Student: The target is a bacterial protein containing a virulence factor domain, with this sequence: MAQFTILYWQDIPSLVEARAGRKRAKIQLSDRFQELIDSVAMRKGLFGTDSYLEEWRKGSPEQCDGSPEEVARAVADDLEARYESIEAEAMAAAIAARKATNKSD

The starting binder is a nanobody, numbered sequentially rather than by an antibody scheme: QVQLVESGGGLVQAGGSLRLSCAASGRTDSIRLMGWFRQAPGKEREFVAAIYLKSGSTYYADSVKGRFTISRDNAKNTVYLQMNSLKPEDTAVYYCAAGSLDTDSDDLPSYIVYWGQGTQVTVSS

Structure prediction before any mutation:
Amino acid sequence: MAQFTILYWQDIPSLVEARAGRKRAKIQLSDRFQELIDSVAMRKGLFGTDSYLEEWRKGSPEQCDGSPEEVARAVADDLEARYESIEAEAMAAAIAARKATNKSD
Amino acid sequence: QVQLVESGGGLVQAGGSLRLSCAASGRTDSIRLMGWFRQAPGKEREFVAAIYLKSGSTYYADSVKGRFTISRDNAKNTVYLQMNSLKPEDTAVYYCAAGSLDTDSDDLPSYIVYWGQGTQVTVSS
Repeated sequence: MAQFTILYWQDIPSLVEARAGRKRAKIQLSDRFQELIDSVAMRKGLFGTDSYLEEWRKGSPEQCDGSPEEVARAVADDLEARYESIEAEAMAAAIAARKATNKSD
Repeated sequence: QVQLVESGGGLVQAGGSLRLSCAASGRTDSIRLMGWFRQAPGKEREFVAAIYLKSGSTYYADSVKGRFTISRDNAKNTVYLQMNSLKPEDTAVYYCAAGSLDTDSDDLPSYIVYWGQGTQVTVSS
């Protein structure tokens, strides 16, 4: 049994940490997740602001069978496999937010 | 720690082109993203274009897509903005920016953005 957490920017995952007792494992997701975060931040006008930093959050801890290394790998692989749906949801939300705040250009 | 120096601004006729350069110096090995923002008088600074130095991925504001191209020369730690089909509404001070993100070990990442001094672009009708 290991407990894992996911580090998010808004709803976009960035890093997986798993632990069991004194053992820990961390996996940084592939660069495309950080590129997505930056793309959304630029569209929302958050890039280079304190508001960008305020969007980082940790997800709720979850329990999973396996060592910390096995759990972190499994969670990271699942997130990587779902990248395209994560991207689509994040971009749709960014577009919707822009329409709600902008006049016509 | 990181210094950014823009060049290439100036006065140009509508429909013309300019190429901006931004050279980075100092602790450049931590920079992941470089780009351009612009600010016209009385307006807020707005995003123009960015490039990820490792992957080469590019991002553009809708208002410039198809007219502006961002590129990089990693050996020179320099990014370029090729601005074509310029319009009077492109008139602004253009700022280079560089982003550094540290996601190391602890709870929350630190994120640092470095800014250049700006270069004026004026597009006359």

Where does it sit?

Tutor: All structures and binding outcomes here are computed, not measured. The nanobody's CDR1 and CDR2 meet a helical face of the target bearing acidic D31, E35 and D38, along with Q34 and M42. CDR3 reaches the target's strand residues L7, K26, Q28 and W56, and nearby F47, Y52 and L53.

Student: The first step changes R to Y at position 32, L to I at 33 and T to Y at 103. Does that weaken binding?

Tutor: No, it is predicted to strengthen it. In CDR1, Y32 trades a salt bridge with target D38 for packing and hydrogen bonds with both Q34 and D38. I33 keeps target F47 but leaves D38. In CDR3, where threonine hydrogen-bonded to target Q28, Y103 lies against L7, L15 and Q28 and bonds to S14, Q34 and K26. Credit can't yet be divided, and all three enter the working design.

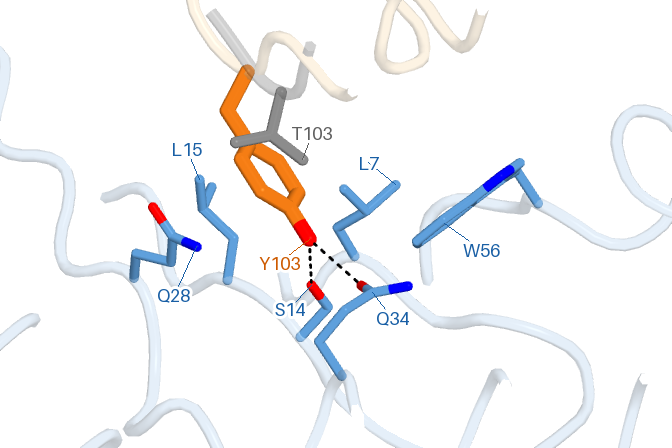
T to Y at position 103 near target L7, L15 and Q28, with the old side chain gray, the new orange and target residues blue. Here and below, any dashes link polar atoms that lie close in one sampled model; only those that persist from model to model count as bonds in the text.

Student: Do S to G at position 55, P to F at 109 and Y to E at 111 improve affinity?

Tutor: No, predicted affinity is far poorer. S55 hydrogen-bonded to target E35, P109 rested on L7 and W56, and Y111 on Y52 and L53. The variant has no reliable placement, so any of these mutations could be responsible.

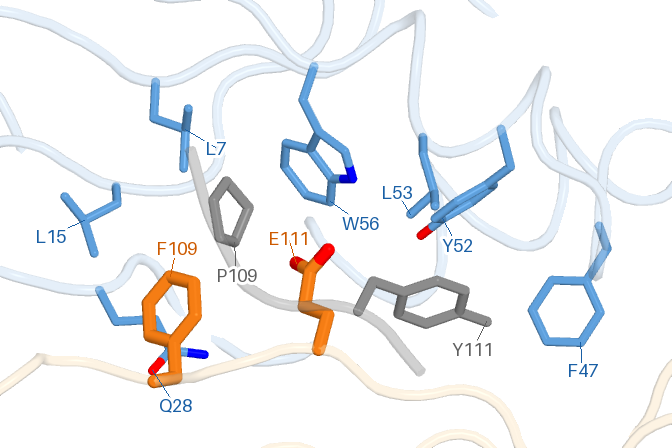
Y to E at position 111 and P to F at 109, overlaid on the earlier pose near target L7, Y52, L53 and W56.

Student: Is S to N at position 55 worth pursuing?

Tutor: Not for binding, which is predicted to be about unchanged. Asparagine, also small and polar, preserves this CDR2 position's hydrogen bond to target E35. Serine stays.

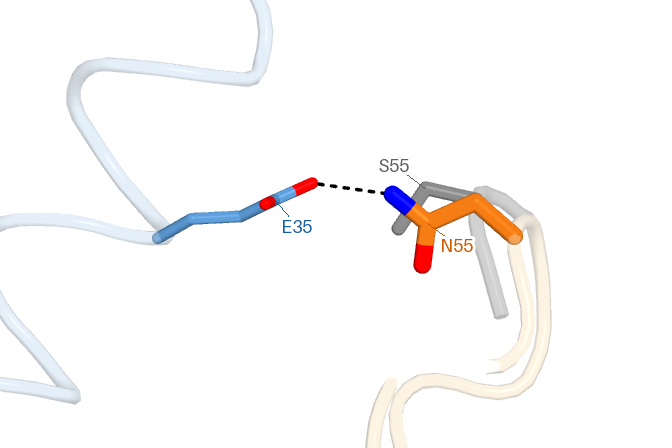
S to N at position 55, beside target E35.

Student: With Y to Q at position 32, does the binder become less sticky?

Tutor: Yes, less sticky in the prediction. Glutamine can hydrogen-bond but lacks the ring that lay against target Q34 and D38. That may be the cost, though its own contacts are too uncertain to read.

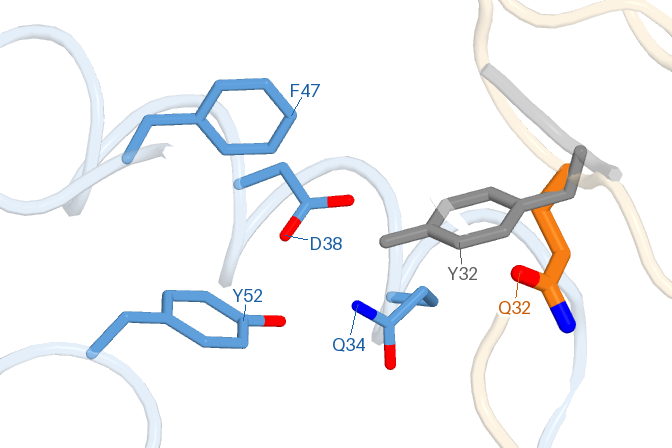
Y to Q at position 32, near target Q34 and D38.

Student: Do Y to W at position 32, D to N at 106 and Y to L at 111 weaken binding?

Tutor: Yes, they are predicted to. Both tyrosines lose their hydroxyls, and CDR3 loses the charge that paired D106 with target R24, albeit close to acidic E17. No dependable pose emerges to separate these effects.

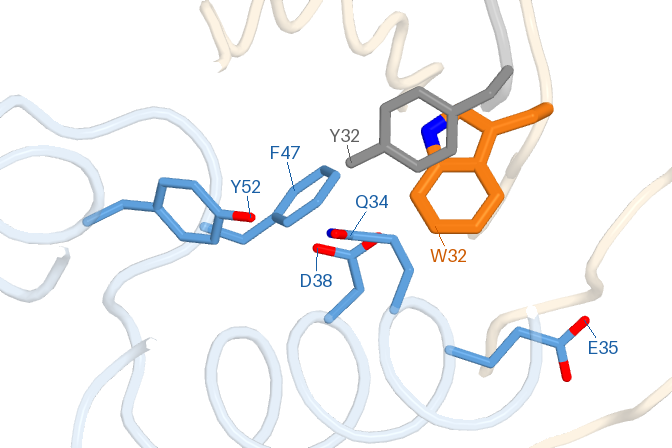
Y to W at position 32, near target Q34, E35 and D38.

Student: Does reverting Y to T at position 103 give better affinity?

Tutor: No, computed affinity is about equal. Threonine gives up the ring's packing on target L7 and L15, but keeps the backbone bond to K26 and hydrogen-bonds to Q28. This suggests the first gain came mainly from CDR1. Y103 remains in the working design.

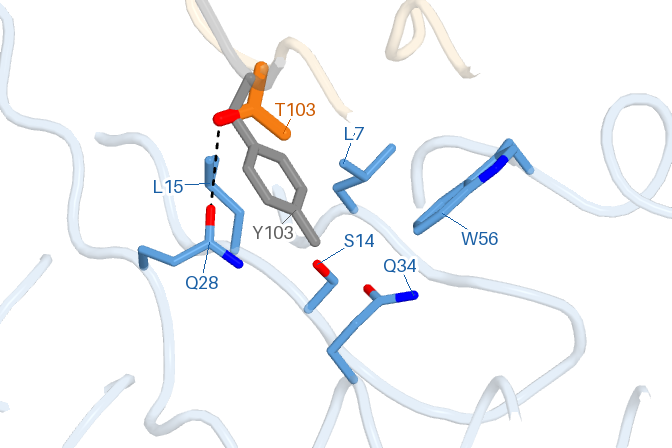
Y to T at position 103, near target L7, L15 and Q28.

Student: Is V to L at position 113 worth pursuing?

Tutor: Yes, it is predicted to bind better. This CDR3 valine had no consistent contact. The longer leucine reaches target G48, as does the binder's framework F37 now. Glycine has no side chain, so extra reach plausibly helps cover that loop. L113 joins the working design.

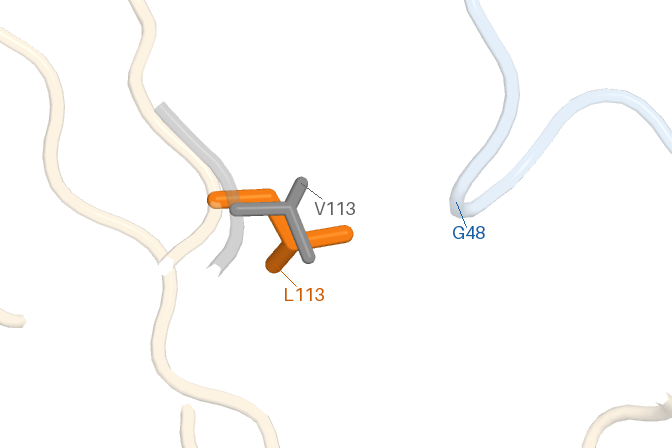
V to L at position 113, beside target G48.

Student: Does S to K at position 55 make it less sticky?

Tutor: Yes, in the model, even though a salt bridge replaces the hydrogen bond to target E35. Perhaps holding a long, flexible, charged side chain there costs more than the pairing returns.

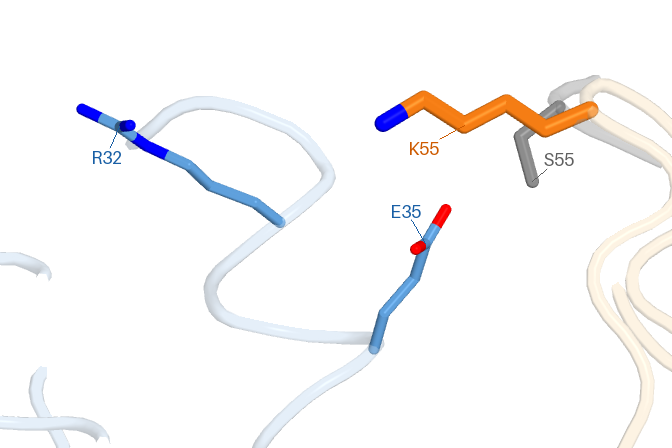
S to K at position 55, near target R32 and E35.

Student: Does Y to V at position 32 weaken binding?

Tutor: Yes, the predicted loss is large, and the binder has no trustworthy placement. Valine probably cannot replace either tyrosine's reach or its hydrogen bonds to target Q34 and D38.

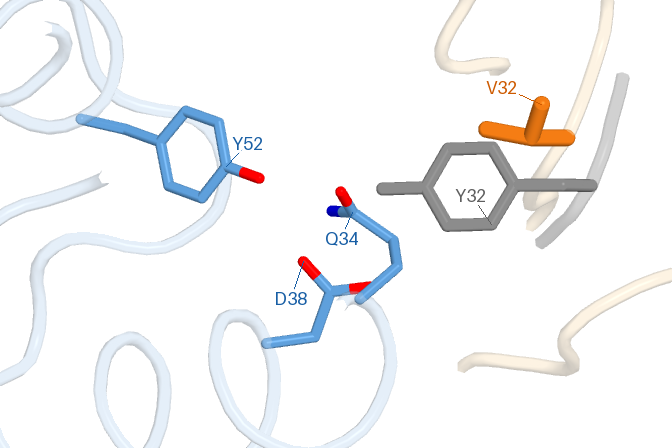
Y to V at position 32, near target Q34 and D38.

Student: Do S to I at position 55, Y to W at 59 and Y to I at 111 improve affinity?

Tutor: No, computed affinity is much poorer. Isoleucine can't supply serine's hydrogen bond to target E35, a bulkier ring replaces the CDR2 tyrosine on S39 and M42, and the ring on Y52 and L53 goes. With the pose unresolved, blame can't be assigned.

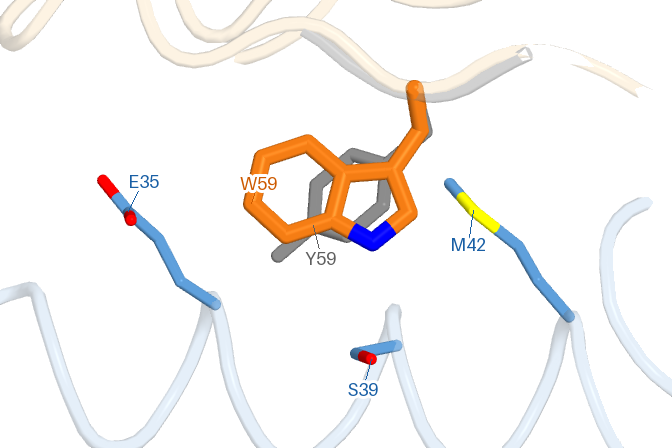
Y to W at position 59, overlaid on the earlier pose near target S39 and M42.

Student: Is Y to R at position 111 worth pursuing?

Tutor: No, it is predicted to bind far worse. Arginine still lies against target Y52 and L53, and even adds a hydrogen bond to Y52. The likely trouble is a charge sitting on a hydrophobic patch that suits an aromatic ring.

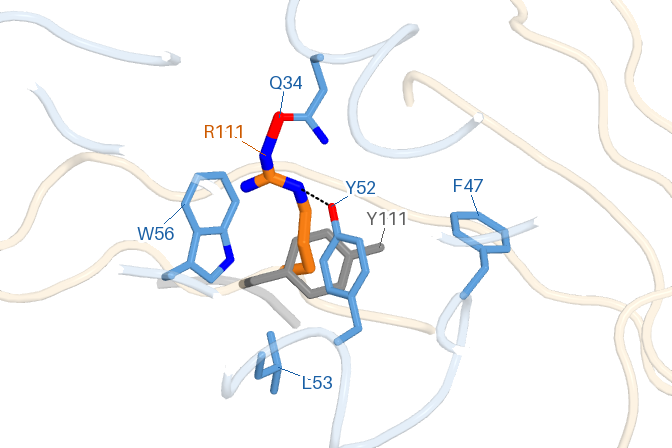
Y to R at position 111, near target F47, Y52, L53 and W56.

Student: With K to Y at position 54, Y to W at 59 and Y to L at 111, is it less sticky?

Tutor: Yes, much less by prediction. Losing CDR2's K54 removes the salt bridge with target D31, while the tyrosines on M42 and L53 change too. No convincing pose remains to show which matters most.

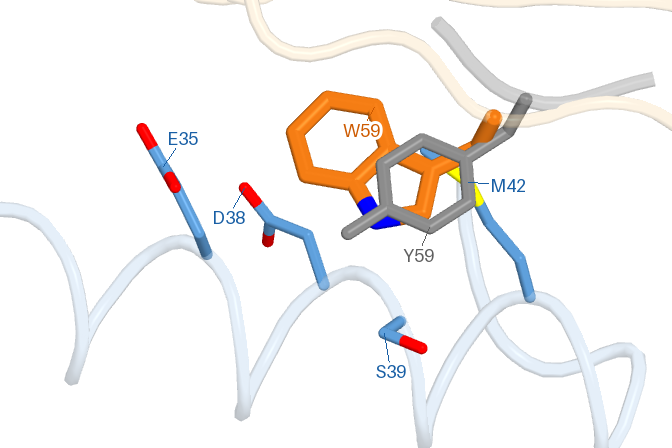
Y to W at position 59, near target D38, S39 and M42.

Student: Does S to F at position 57 weaken binding?

Tutor: Yes, modelled binding is weaker. This CDR2 serine only grazes target E35, and phenylalanine merely brushes E35 and S39. Those contacts don't explain the loss.

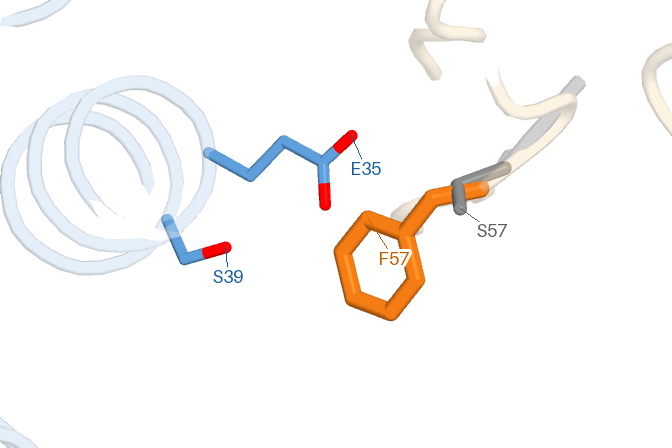
S to F at position 57, near target E35 and S39.

Student: Does Y to N at position 32 give better affinity?

Tutor: No, far poorer predicted affinity, with no settled pose. Like glutamine and valine, asparagine lacks a ring, which suggests target Q34 and D38 favor broad packing as well as hydrogen bonds.

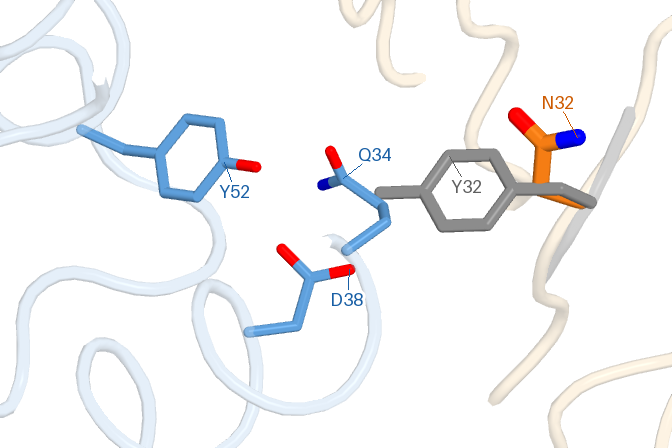
Y to N at position 32, overlaid on the earlier pose near target Q34 and D38.

Student: Are S to L at position 55, Y to K at 59 and Y to F at 111 worth pursuing together?

Tutor: No, they are predicted to bind worse. L55 loses the bond to target E35 and only skims D31. K59 keeps M42 and hydrogen-bonds to S39, while F111 keeps Y52 and L53. The lost bond is a suspect, but isn't isolated.

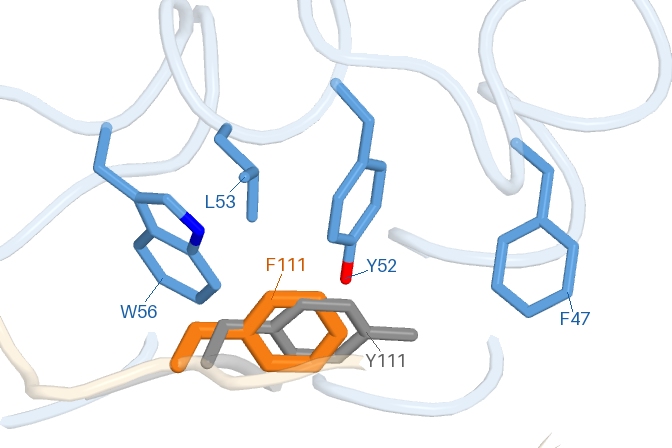
Y to F at position 111, near target Y52 and L53.

Student: Does Y to F at the binder's position 52 make it less sticky?

Tutor: No, it is predicted to become stickier. This CDR2 ring still packs on target E35 and D38, but loses its hydrogen bond to the E35 backbone. Possibly that bond didn't repay taking the hydroxyl out of water. F52 enters the working design.

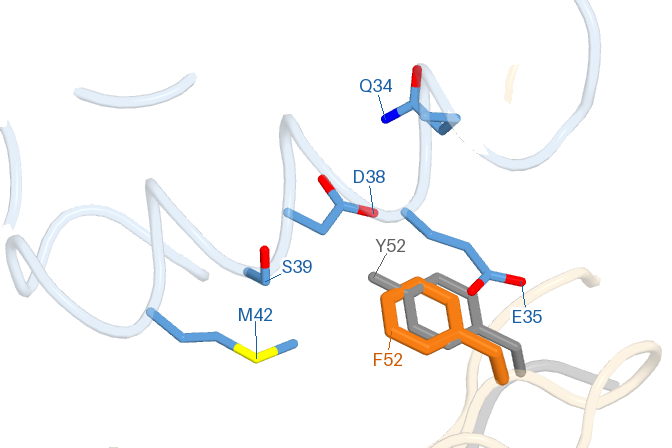
Y to F at position 52, near target E35 and D38.

Student: Does Y to L at position 59 weaken binding?

Tutor: No, predicted binding looks unaffected. Leucine touches target S39 instead of M42 and R43, and binder D62 loses its salt bridge with target R98. Those contacts seem dispensable, though tyrosine stays.

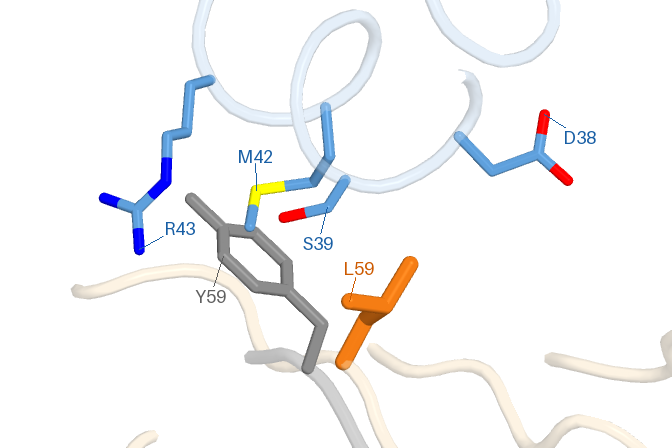
Y to L at position 59, near target S39, M42 and R43.

Student: Does reverting I to L at position 33 improve affinity?

Tutor: No, computed affinity is poorer. Both side chains touch target F47, so the contacts don't explain it. Isoleucine's branching near the backbone may hold CDR1 in a better shape.

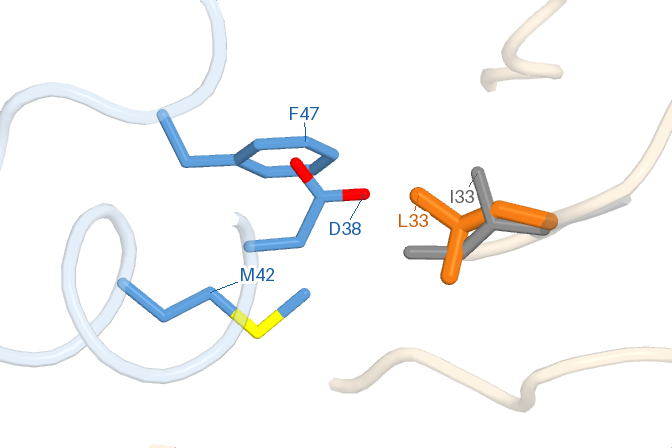
I to L at position 33, near target D38, M42 and F47.

Student: Is A to T at position 50 worth pursuing?

Tutor: Not for binding, which is predicted to stay about level. Threonine keeps this CDR2 position's contact with target M42 and adds F47, so there seems to be room but little to gain. Alanine stays.

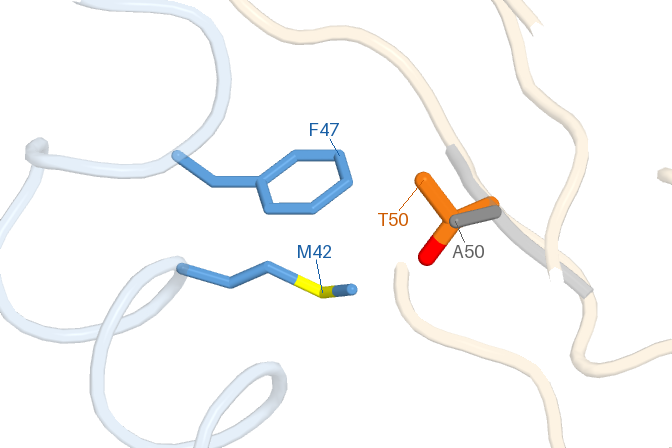
A to T at position 50, near target M42 and F47.

Student: Which design is best overall?

Tutor: The one carrying Y32, I33, F52, Y103 and L113. It is predicted to bind far better than the start, with a confident interface: QVQLVESGGGLVQAGGSLRLSCAASGRTDSIYIMGWFRQAPGKEREFVAAIFLKSGSTYYADSVKGRFTISRDNAKNTVYLQMNSLKPEDTAVYYCAAGSLDYDSDDLPSYILYWGQGTQVTVSS

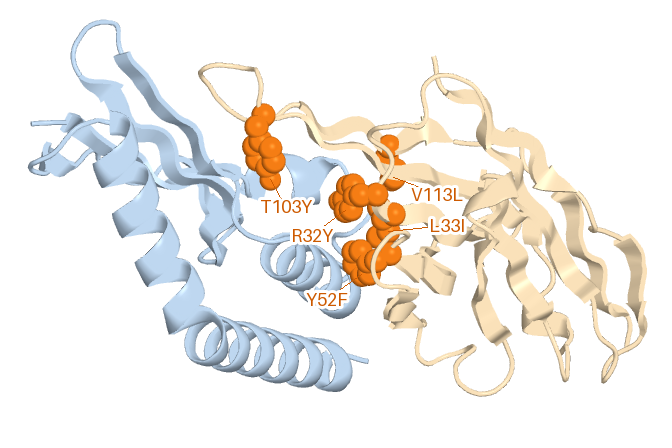
The final complex, target pale blue and binder pale orange, with side chains that differ from the start as orange spheres.

Student: So what does this target want from a binder?

Tutor: The predictions favor rings against its acidic helix: tyrosine at binder position 32, packing and hydrogen-bonding with target Q34 and D38, and phenylalanine at 52, against E35 and D38. They favor isoleucine at 33 by target F47, tyrosine at 111 on target Y52 and L53, and a small polar residue at 55 for E35. Leucine at 113 helps, although its G48 contact doesn't persist in the final model.

Binder K54, D106 and P109 also hold contacts but are never changed alone, while positions 50, 59 and 103 tolerate the single mutations tried. The predictions argue against shrinking Y32, putting arginine at 111 or lysine at 55, and adding a bulky ring at 57.